The nanobody covers a mostly helical surface of a metal-dependent transcriptional regulator from an Archaeoglobi archaeon. Phenylalanines, a proline and a leucine offer nonpolar contacts there, among charged glutamate, lysine and arginine side chains.

Target sequence: MKFEDYLMAIHKLEREKGYARNKDIAKMLRVSASTVSEMLKKLDDEGYVLFEKYFGARLTEKGKEFVKFLGERRRVILEFLLSIGAERELAEEQTCLMEHVIKPEVLELMKRNLESSKEGSR

Starting nanobody: QVQLVETGGGLVQAGGSLRLSCAASGRLSDTSPMAWFRQAPGTEREFVALILGKYVQEYADSVKGRFVISRDNDKNMAYLQMNSLKSEDTAIYYCGAALRFVSLDAVKRGRDLYWGQGTQVTVSS

Structure prediction before any mutation:
Amino acid sequence: MKFEDYLMAIHKLEREKGYARNKDIAKMLRVSASTVSEMLKKLDDEGYVLFEKYFGARLTEKGKEFVKFLGERRRVILEFLLSIGAERELAEEQTCLMEHVIKPEVLELMKRNLESSKEGSR
Amino acid sequence: QVQLVETGGGLVQAGGSLRLSCAASGRLSDTSPMAWFRQAPGTEREFVALILGKYVQEYADSVKGRFVISRDNDKNMAYLQMNSLKSEDTAIYYCGAALRFVSLDAVKRGRDLYWGQGTQVTVSS
Repeated sequence: MKFEDYLMAIHKLEREKGYARNKDIAKMLRVSASTVSEMLKKLDDEGYVLFEKYFGARLTEKGKEFVKFLGERRRVILEFLLSIGAERELAEEQTCLMEHVIKPEVLELMKRNLESSKEGSR
Repeated sequence: QVQLVETGGGLVQAGGSLRLSCAASGRLSDTSPMAWFRQAPGTEREFVALILGKYVQEYADSVKGRFVISRDNDKNMAYLQMNSLKSEDTAIYYCGAALRFVSLDAVKRGRDLYWGQGTQVTVSS
């Protein structure tokens, strides 16, 4: 399970319950509690999450910024596919497949293409 | 986890050129952004140039048209070709890199970058 999936799960649980407990993360991602604990330690060490003794994990400002990037990534891919004529349902399906493998350079080029188009249209 | 080593600094006459190199080792990938910053005495470290992948580059306005950042696709190497050097380009130049890309603005602000020790560039009149 990729660290991105953990950050998204923590984000969702934080919004719903205030904190992300190991058991809730394990249930949501269908992984063992020990796997969750190992990943949370790594995320804490890297500064993405903060473990609160009685409450569980929540995102740091760095973690929140990365989750924002993940949402922006999804939006850019979707808007790009729509801009080249893909119908919404197809574009959404392709976005889900592409977002985990797209390189940041390509994503940035997509963003520049979209910004160029907006500046050229009225 | 990441080590960055800058080379190529030195003394140069105004109007001259220098090429800086940055060797990165450790956990960087070809998708990790790399950047150059500089710091003159009594100032804050300022953004000079960044490269994401091979083809996405951005420059500070003060160096556009004079400096060119580039990257070796097969190596964790970044280069800064500095042309038409001016006395105000005198500074310690730092190579920076991030493990993960978040945004161009984050890189330009030096957020969450690993840093080299720097190399001195001195431009004499």

All structures and outcomes described here are computed predictions, plausible but untested by experiment. Numbering is sequential along each chain, not by an antibody scheme, and residues belong to the nanobody unless assigned to the target.

At the outset, CDR1 meets target Lys103 and Pro104, CDR2 lies along the target helix bearing Glu105 and Arg112, and CDR3 reaches target Phe3, Phe66 and Phe69. Each mutant is built on and compared with the baseline, the best design so far.

Tyr55Arg + Val56Ile + Phe101Lys + Arg111Lys: predicted binding deteriorates sharply versus the baseline, and no reliable complex emerges. Replacing Phe101, which rests against target Phe69 and Pro104, with a charged residue is a plausible cause, but this mutant cannot separate the substitutions.

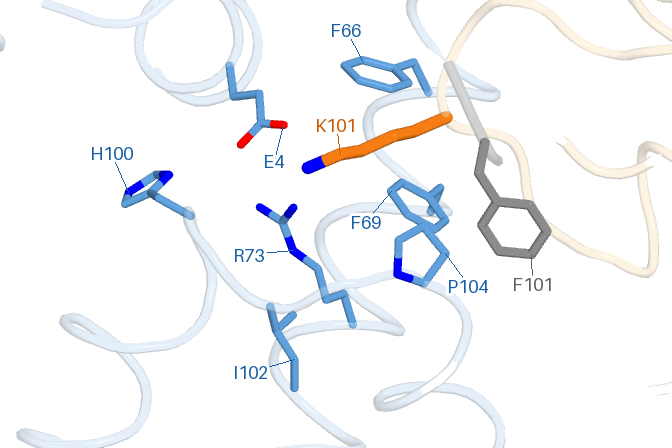
Phe101Lys is shown with the old side chain gray, the new one orange, and target residues, including Phe69 and Pro104, blue. Dashes in these pictures mark polar contacts in a single prediction; the text counts only contacts that most of the models share.

Checked in silico, Gly53Tyr looks like a major downgrade. Gly53 only grazes target Glu105, and with tyrosine the nanobody has no dependable placement. This version of CDR2 may need glycine's small size or flexibility.

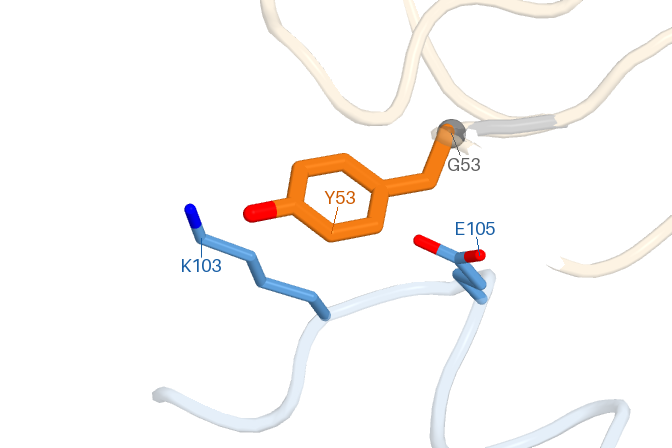
Gly53Tyr is overlaid on the earlier design's pose, beside target Lys103 and Glu105.

For Asp112Asn, the predicted binding verdict is favorable. Asp112 in CDR3 lies against target Lys62 but close to the like charge of target Glu65. Asparagine keeps the first contact and hydrogen-bonds to the glutamate, probably turning repulsion into attraction. Arg100 also gains a hydrogen bond to target Tyr48. This mutant becomes the baseline.

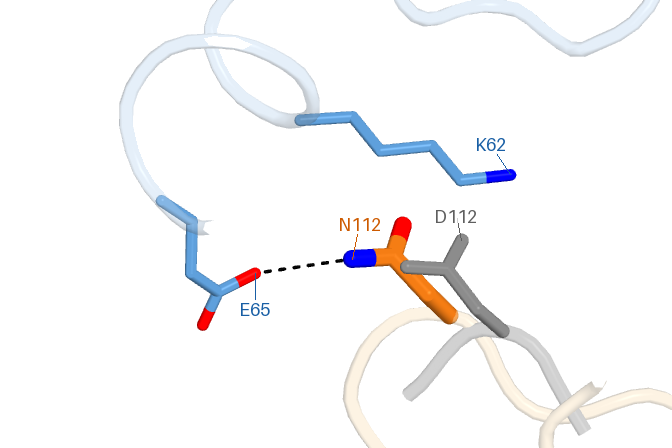
Asp112Asn is shown with target Lys62 and Glu65.

When Tyr55Ser is introduced, modelled binding is essentially unchanged, and the baseline stays. Serine trades ring packing against target Glu105 for hydrogen bonds to it, one involving the backbone, while Val56 loses its packing there. The gains and losses may cancel.

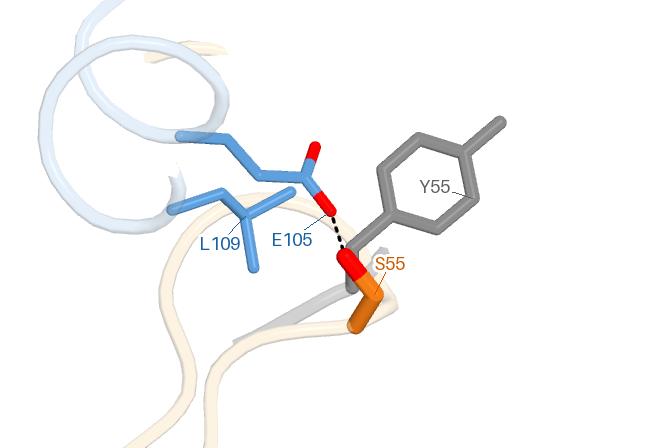
Tyr55Ser is shown with target Glu105 and Leu109.

Tyr55Lys + Gln57Glu + Arg100Phe + Arg111Asn: computed binding deteriorates. Phe100 lies against target Tyr48 and Phe66 but lacks arginine's salt bridge to target Glu46 and its contact with target Phe3. Position 111 loses its bridge to target Glu65, and Val102 comes away from target Phe66 and Phe69. These losses seem to outweigh a backbone hydrogen bond between Lys55 and target Glu105, while position 57 remains peripheral.

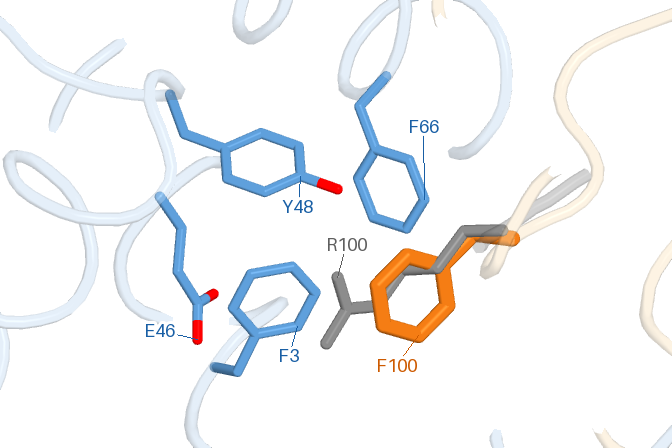
Arg100Phe is shown with target Phe3, Glu46, Tyr48 and Phe66.

In silico, Asp30Gln + Leu52Tyr + Phe101Trp + Leu104Lys looks like a severe downgrade, with no trustworthy bound structure. It removes the charge that pairs with target Lys103 and enlarges both Leu52 and Phe101 beside target Pro104. Crowding there is possible, though no single substitution can be blamed.

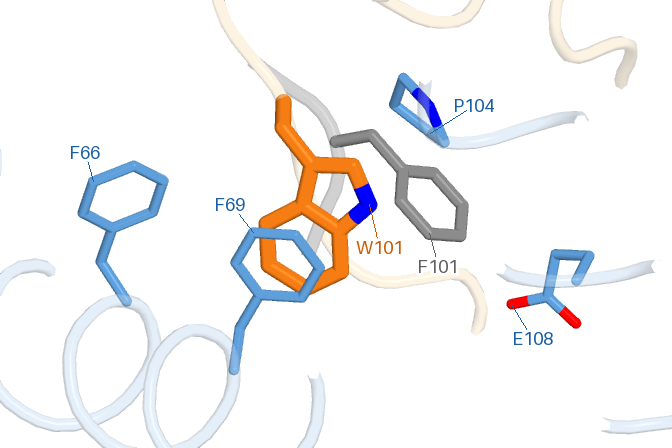
Phe101Trp is shown with target Phe66, Phe69, Pro104 and Glu108.

For Leu52Ala + Tyr55Val + Gln57Arg + Arg100Lys, the computed verdict is strongly unfavorable, and the binding geometry is uncertain. Alanine may be too short to replace Leu52 against target Pro104 and Glu105, and lysine may not engage target Glu46 and Tyr48 together as arginine does.

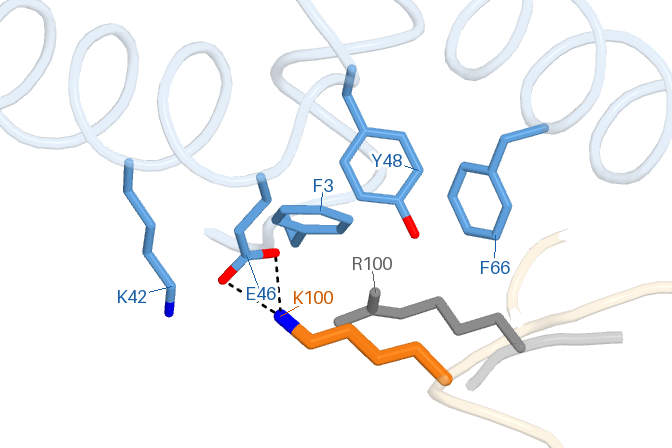
Arg100Lys is shown with target Phe3, Glu46, Tyr48 and Phe66.

When Arg111His is introduced, predicted binding is about the same, so the baseline is retained. Histidine only brushes target Glu65, which suggests that arginine's salt bridge to it contributes little, as is common for exposed ion pairs.

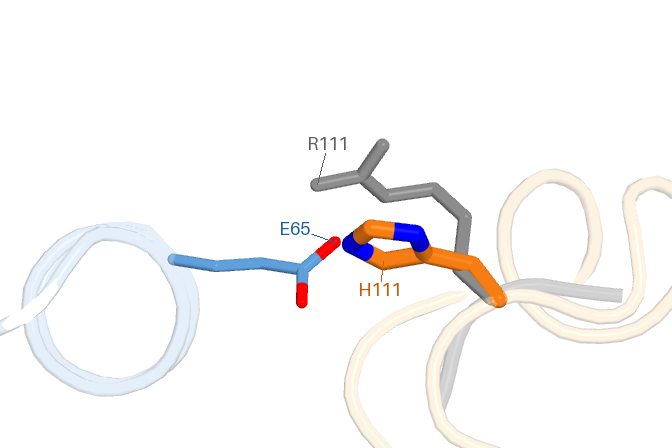
Arg111His is shown with target Glu65.

Phe101Lys: expected binding falls far below the baseline. This substitution alone leaves no credible complex. Target Phe69 and Pro104 offer a nonpolar seat for the ring, where lysine would presumably shed water from its charge with little compensation.

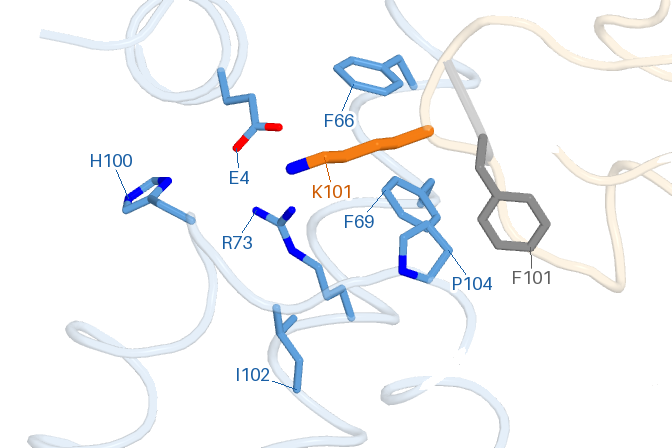
Phe101Lys is shown with target Phe66, Phe69, Arg73 and Pro104.

Evaluated computationally, Asp30Glu + Thr31Ser + Leu52Pro + Arg100Glu looks like a steep downgrade. The nanobody cannot be placed reliably, so explanations are tentative. Glu100 would face the like charge of target Glu46, proline could distort CDR2, and the CDR1 substitutions could disturb contacts with target Lys103.

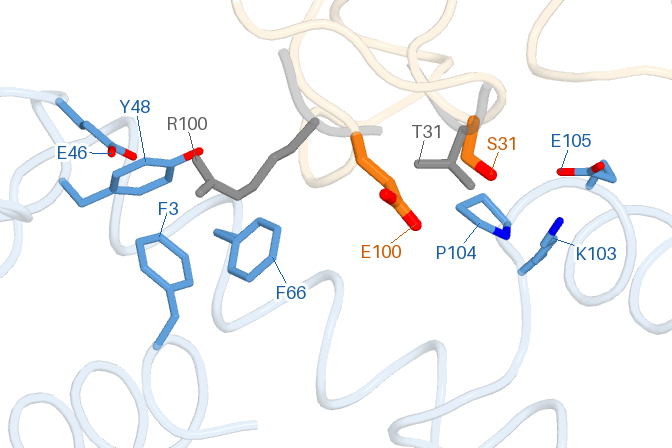
Arg100Glu and Thr31Ser are overlaid on the earlier design's pose, with target Glu46, Tyr48, Lys103 and Pro104.

For Glu58Lys, the predicted verdict is unfavorable. Glu58 forms a salt bridge with target Arg112, whereas Lys58 merely skims target Tyr48 in a differently docked complex. Reversing the charge probably turns an anchor into a source of repulsion.

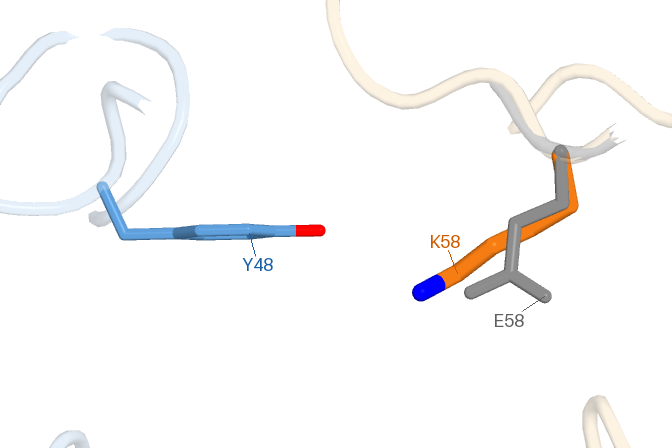
Glu58Lys is shown near target Tyr48, with the old binder laid onto the new pose.

When Leu52Phe is introduced, modelled binding is greatly weakened, with no well-defined docking. Leucine fits against target Pro104 and Glu105, and the larger, rigid ring may be hard to accommodate in this baseline.

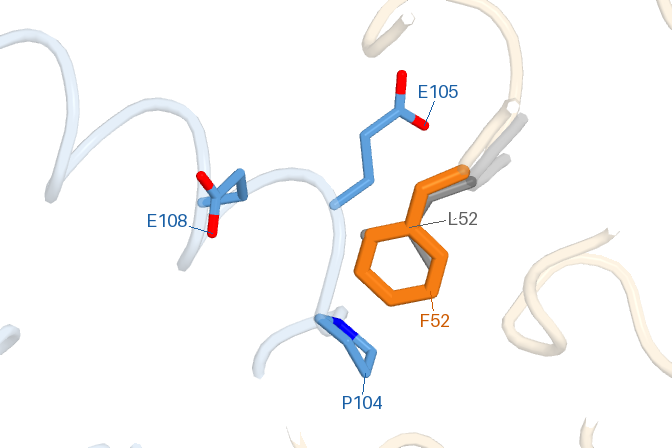
Leu52Phe is shown with target Pro104, Glu105 and Glu108.

Gly53Tyr + Tyr55Lys + Val56Ile + Arg111Ile: predicted binding improves, and all four substitutions enter the baseline. Tyr53, Lys55 and Ile56 each gain a backbone hydrogen bond with target Glu105, against which Tyr53 also rests. Ile56 keeps valine's contacts with target Glu105, Glu108 and Leu109 and extends to target Arg112, while Arg27 gains a salt bridge to target Glu46. Meanwhile, Val102, Asn112 and position 111 lose their interactions with target Glu65.

A closer CDR2 fit plausibly outweighs those losses, although the credit belongs to the set. Gly53Tyr is strongly unfavorable alone, so its effect appears to depend on the accompanying substitutions.

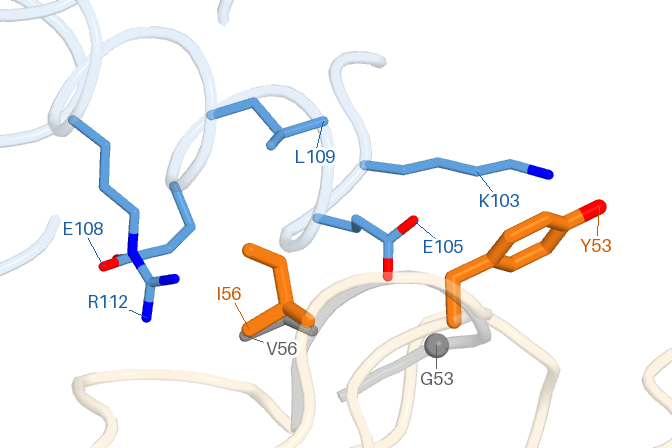
Val56Ile and Gly53Tyr are shown with target Lys103, Glu105, Glu108, Leu109 and Arg112.

Checked in silico, Arg100Pro looks like a large downgrade and yields no convincing complex. Arginine lies against target Phe3 and Phe66 while bonding to target Glu46 and Tyr48. Proline has neither its reach nor its polar tip, and may also bend CDR3.

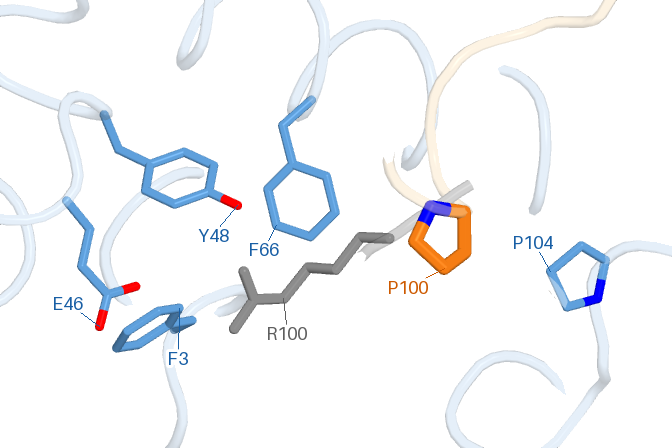
Arg100Pro is shown with target Phe3, Glu46, Tyr48 and Phe66.

For Asp30Thr + Leu52Phe + Phe101Tyr + Leu104Met, the computed verdict is unfavorable. Here Phe52 keeps leucine's contacts, and Tyr101 preserves the ring packing while adding a hydrogen bond to target Glu108. However, the salt bridges from positions 30 and 27 disappear, Met104 scarcely reaches target Glu108, and Arg100 leaves target Phe66. Pro33 replaces Thr31 against target Pro104. Together, the losses appear to exceed the gains.

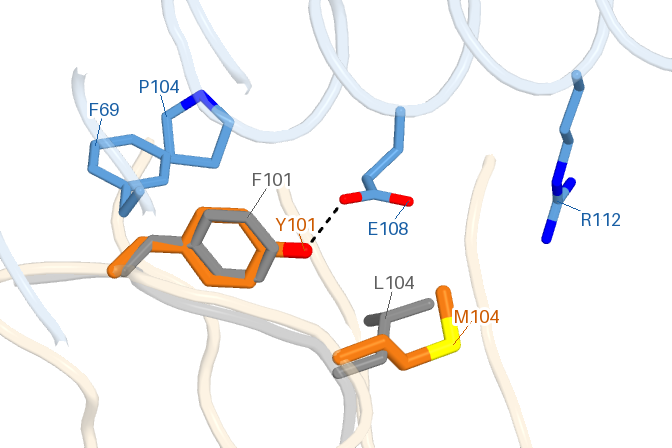
Phe101Tyr and Leu104Met are shown with target Phe69, Pro104, Glu108 and Arg112.

When Arg27His + Tyr53Leu + Phe101Tyr + Asn112Asp is introduced, predicted binding is much weaker, and the complex is unresolved. Histidine probably forfeits the bridge to target Glu46, and aspartate restores a negative charge near target Glu65. The individual contributions remain unknown.

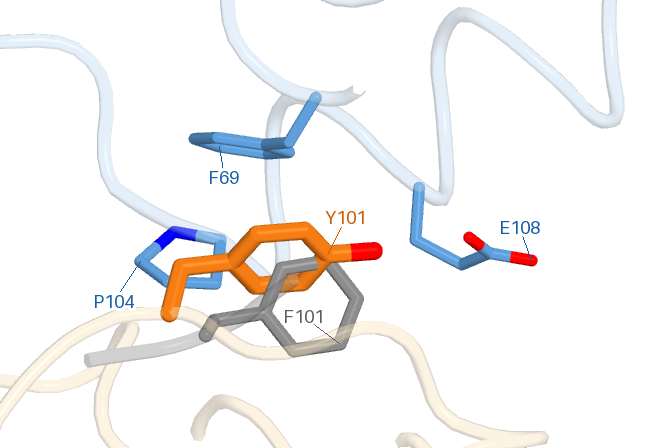
Phe101Tyr is overlaid on the earlier design's pose, with target Phe69, Pro104 and Glu108.

Ile56Thr: modelled binding deteriorates sharply. Threonine retains the backbone hydrogen bond and packing with target Glu105 but loses target Glu108, Leu109 and Arg112. New contacts of Tyr53 with target Lys103 and Phe101 with target Glu108 do not compensate. This helix face seems to need a larger, less polar side chain than threonine.

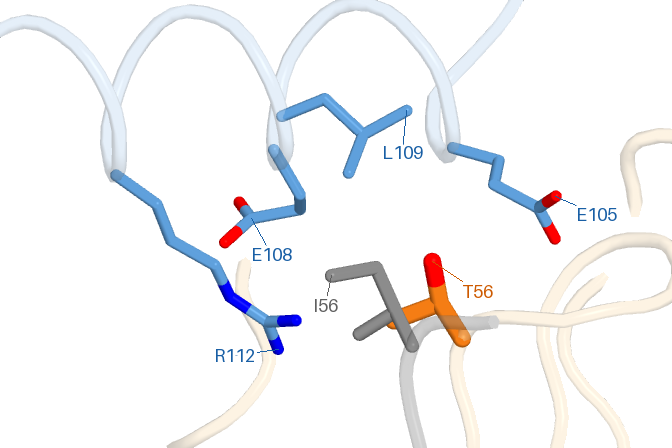
Ile56Thr is shown with target Glu105, Glu108, Leu109 and Arg112.

In silico, Phe101Asn looks like a severe downgrade, with no reliable bound arrangement. A small amide probably cannot cover target Phe69 and Pro104 as the ring does, so even an uncharged polar replacement fares poorly.

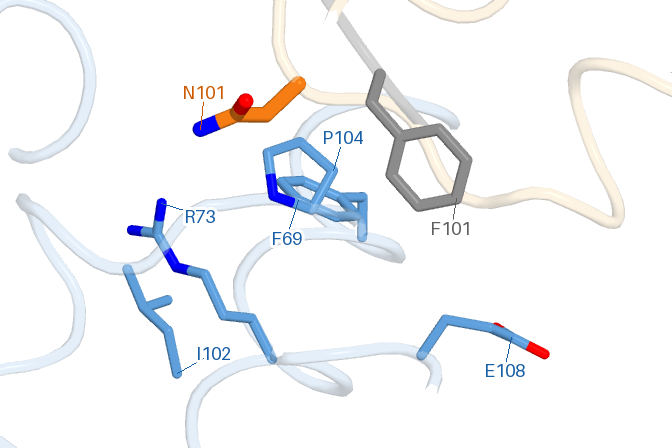
Phe101Asn is shown with target Phe69, Arg73, Ile102 and Pro104.

The best design overall carries Gly53Tyr + Tyr55Lys + Val56Ile + Arg111Ile + Asp112Asn. It is predicted to bind far better than the starting nanobody, with moderate confidence in the modelled interface.

Final nanobody: QVQLVETGGGLVQAGGSLRLSCAASGRLSDTSPMAWFRQAPGTEREFVALILYKKIQEYADSVKGRFVISRDNDKNMAYLQMNSLKSEDTAIYYCGAALRFVSLDAVKRGINLYWGQGTQVTVSS

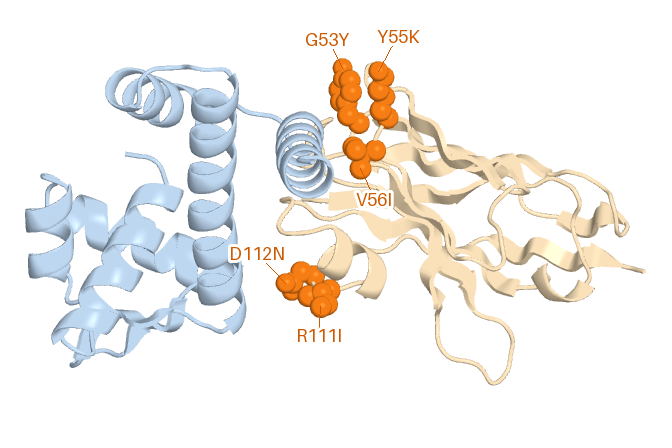
The whole final complex is shown with the target pale blue, the nanobody pale orange and the substituted side chains as orange spheres.

For this target, the predictions favor an aromatic ring at position 101, against target Phe69 and Pro104, and arginine at 100, combining nonpolar packing with bonds to target Glu46 and Tyr48. In CDR2 they favor leucine at 52, a branched hydrophobic residue such as isoleucine at 56, an acid at 58 opposite target Arg112, and backbone hydrogen bonds with target Glu105. A neutral amide is preferred at 112, while positions 55 and 111 tolerate some variety. Arg27 and Asp30 supply complementary charges, although neither is tested alone.

The predictions argue against lysine or asparagine at 101, proline at 100, a small polar residue at 56, and like charges facing target Glu65 or Arg112. Added bulk at 52 or 53 is also disfavored on its own, and tyrosine at 53 is favored only as part of a set that changes its CDR2 neighbors too.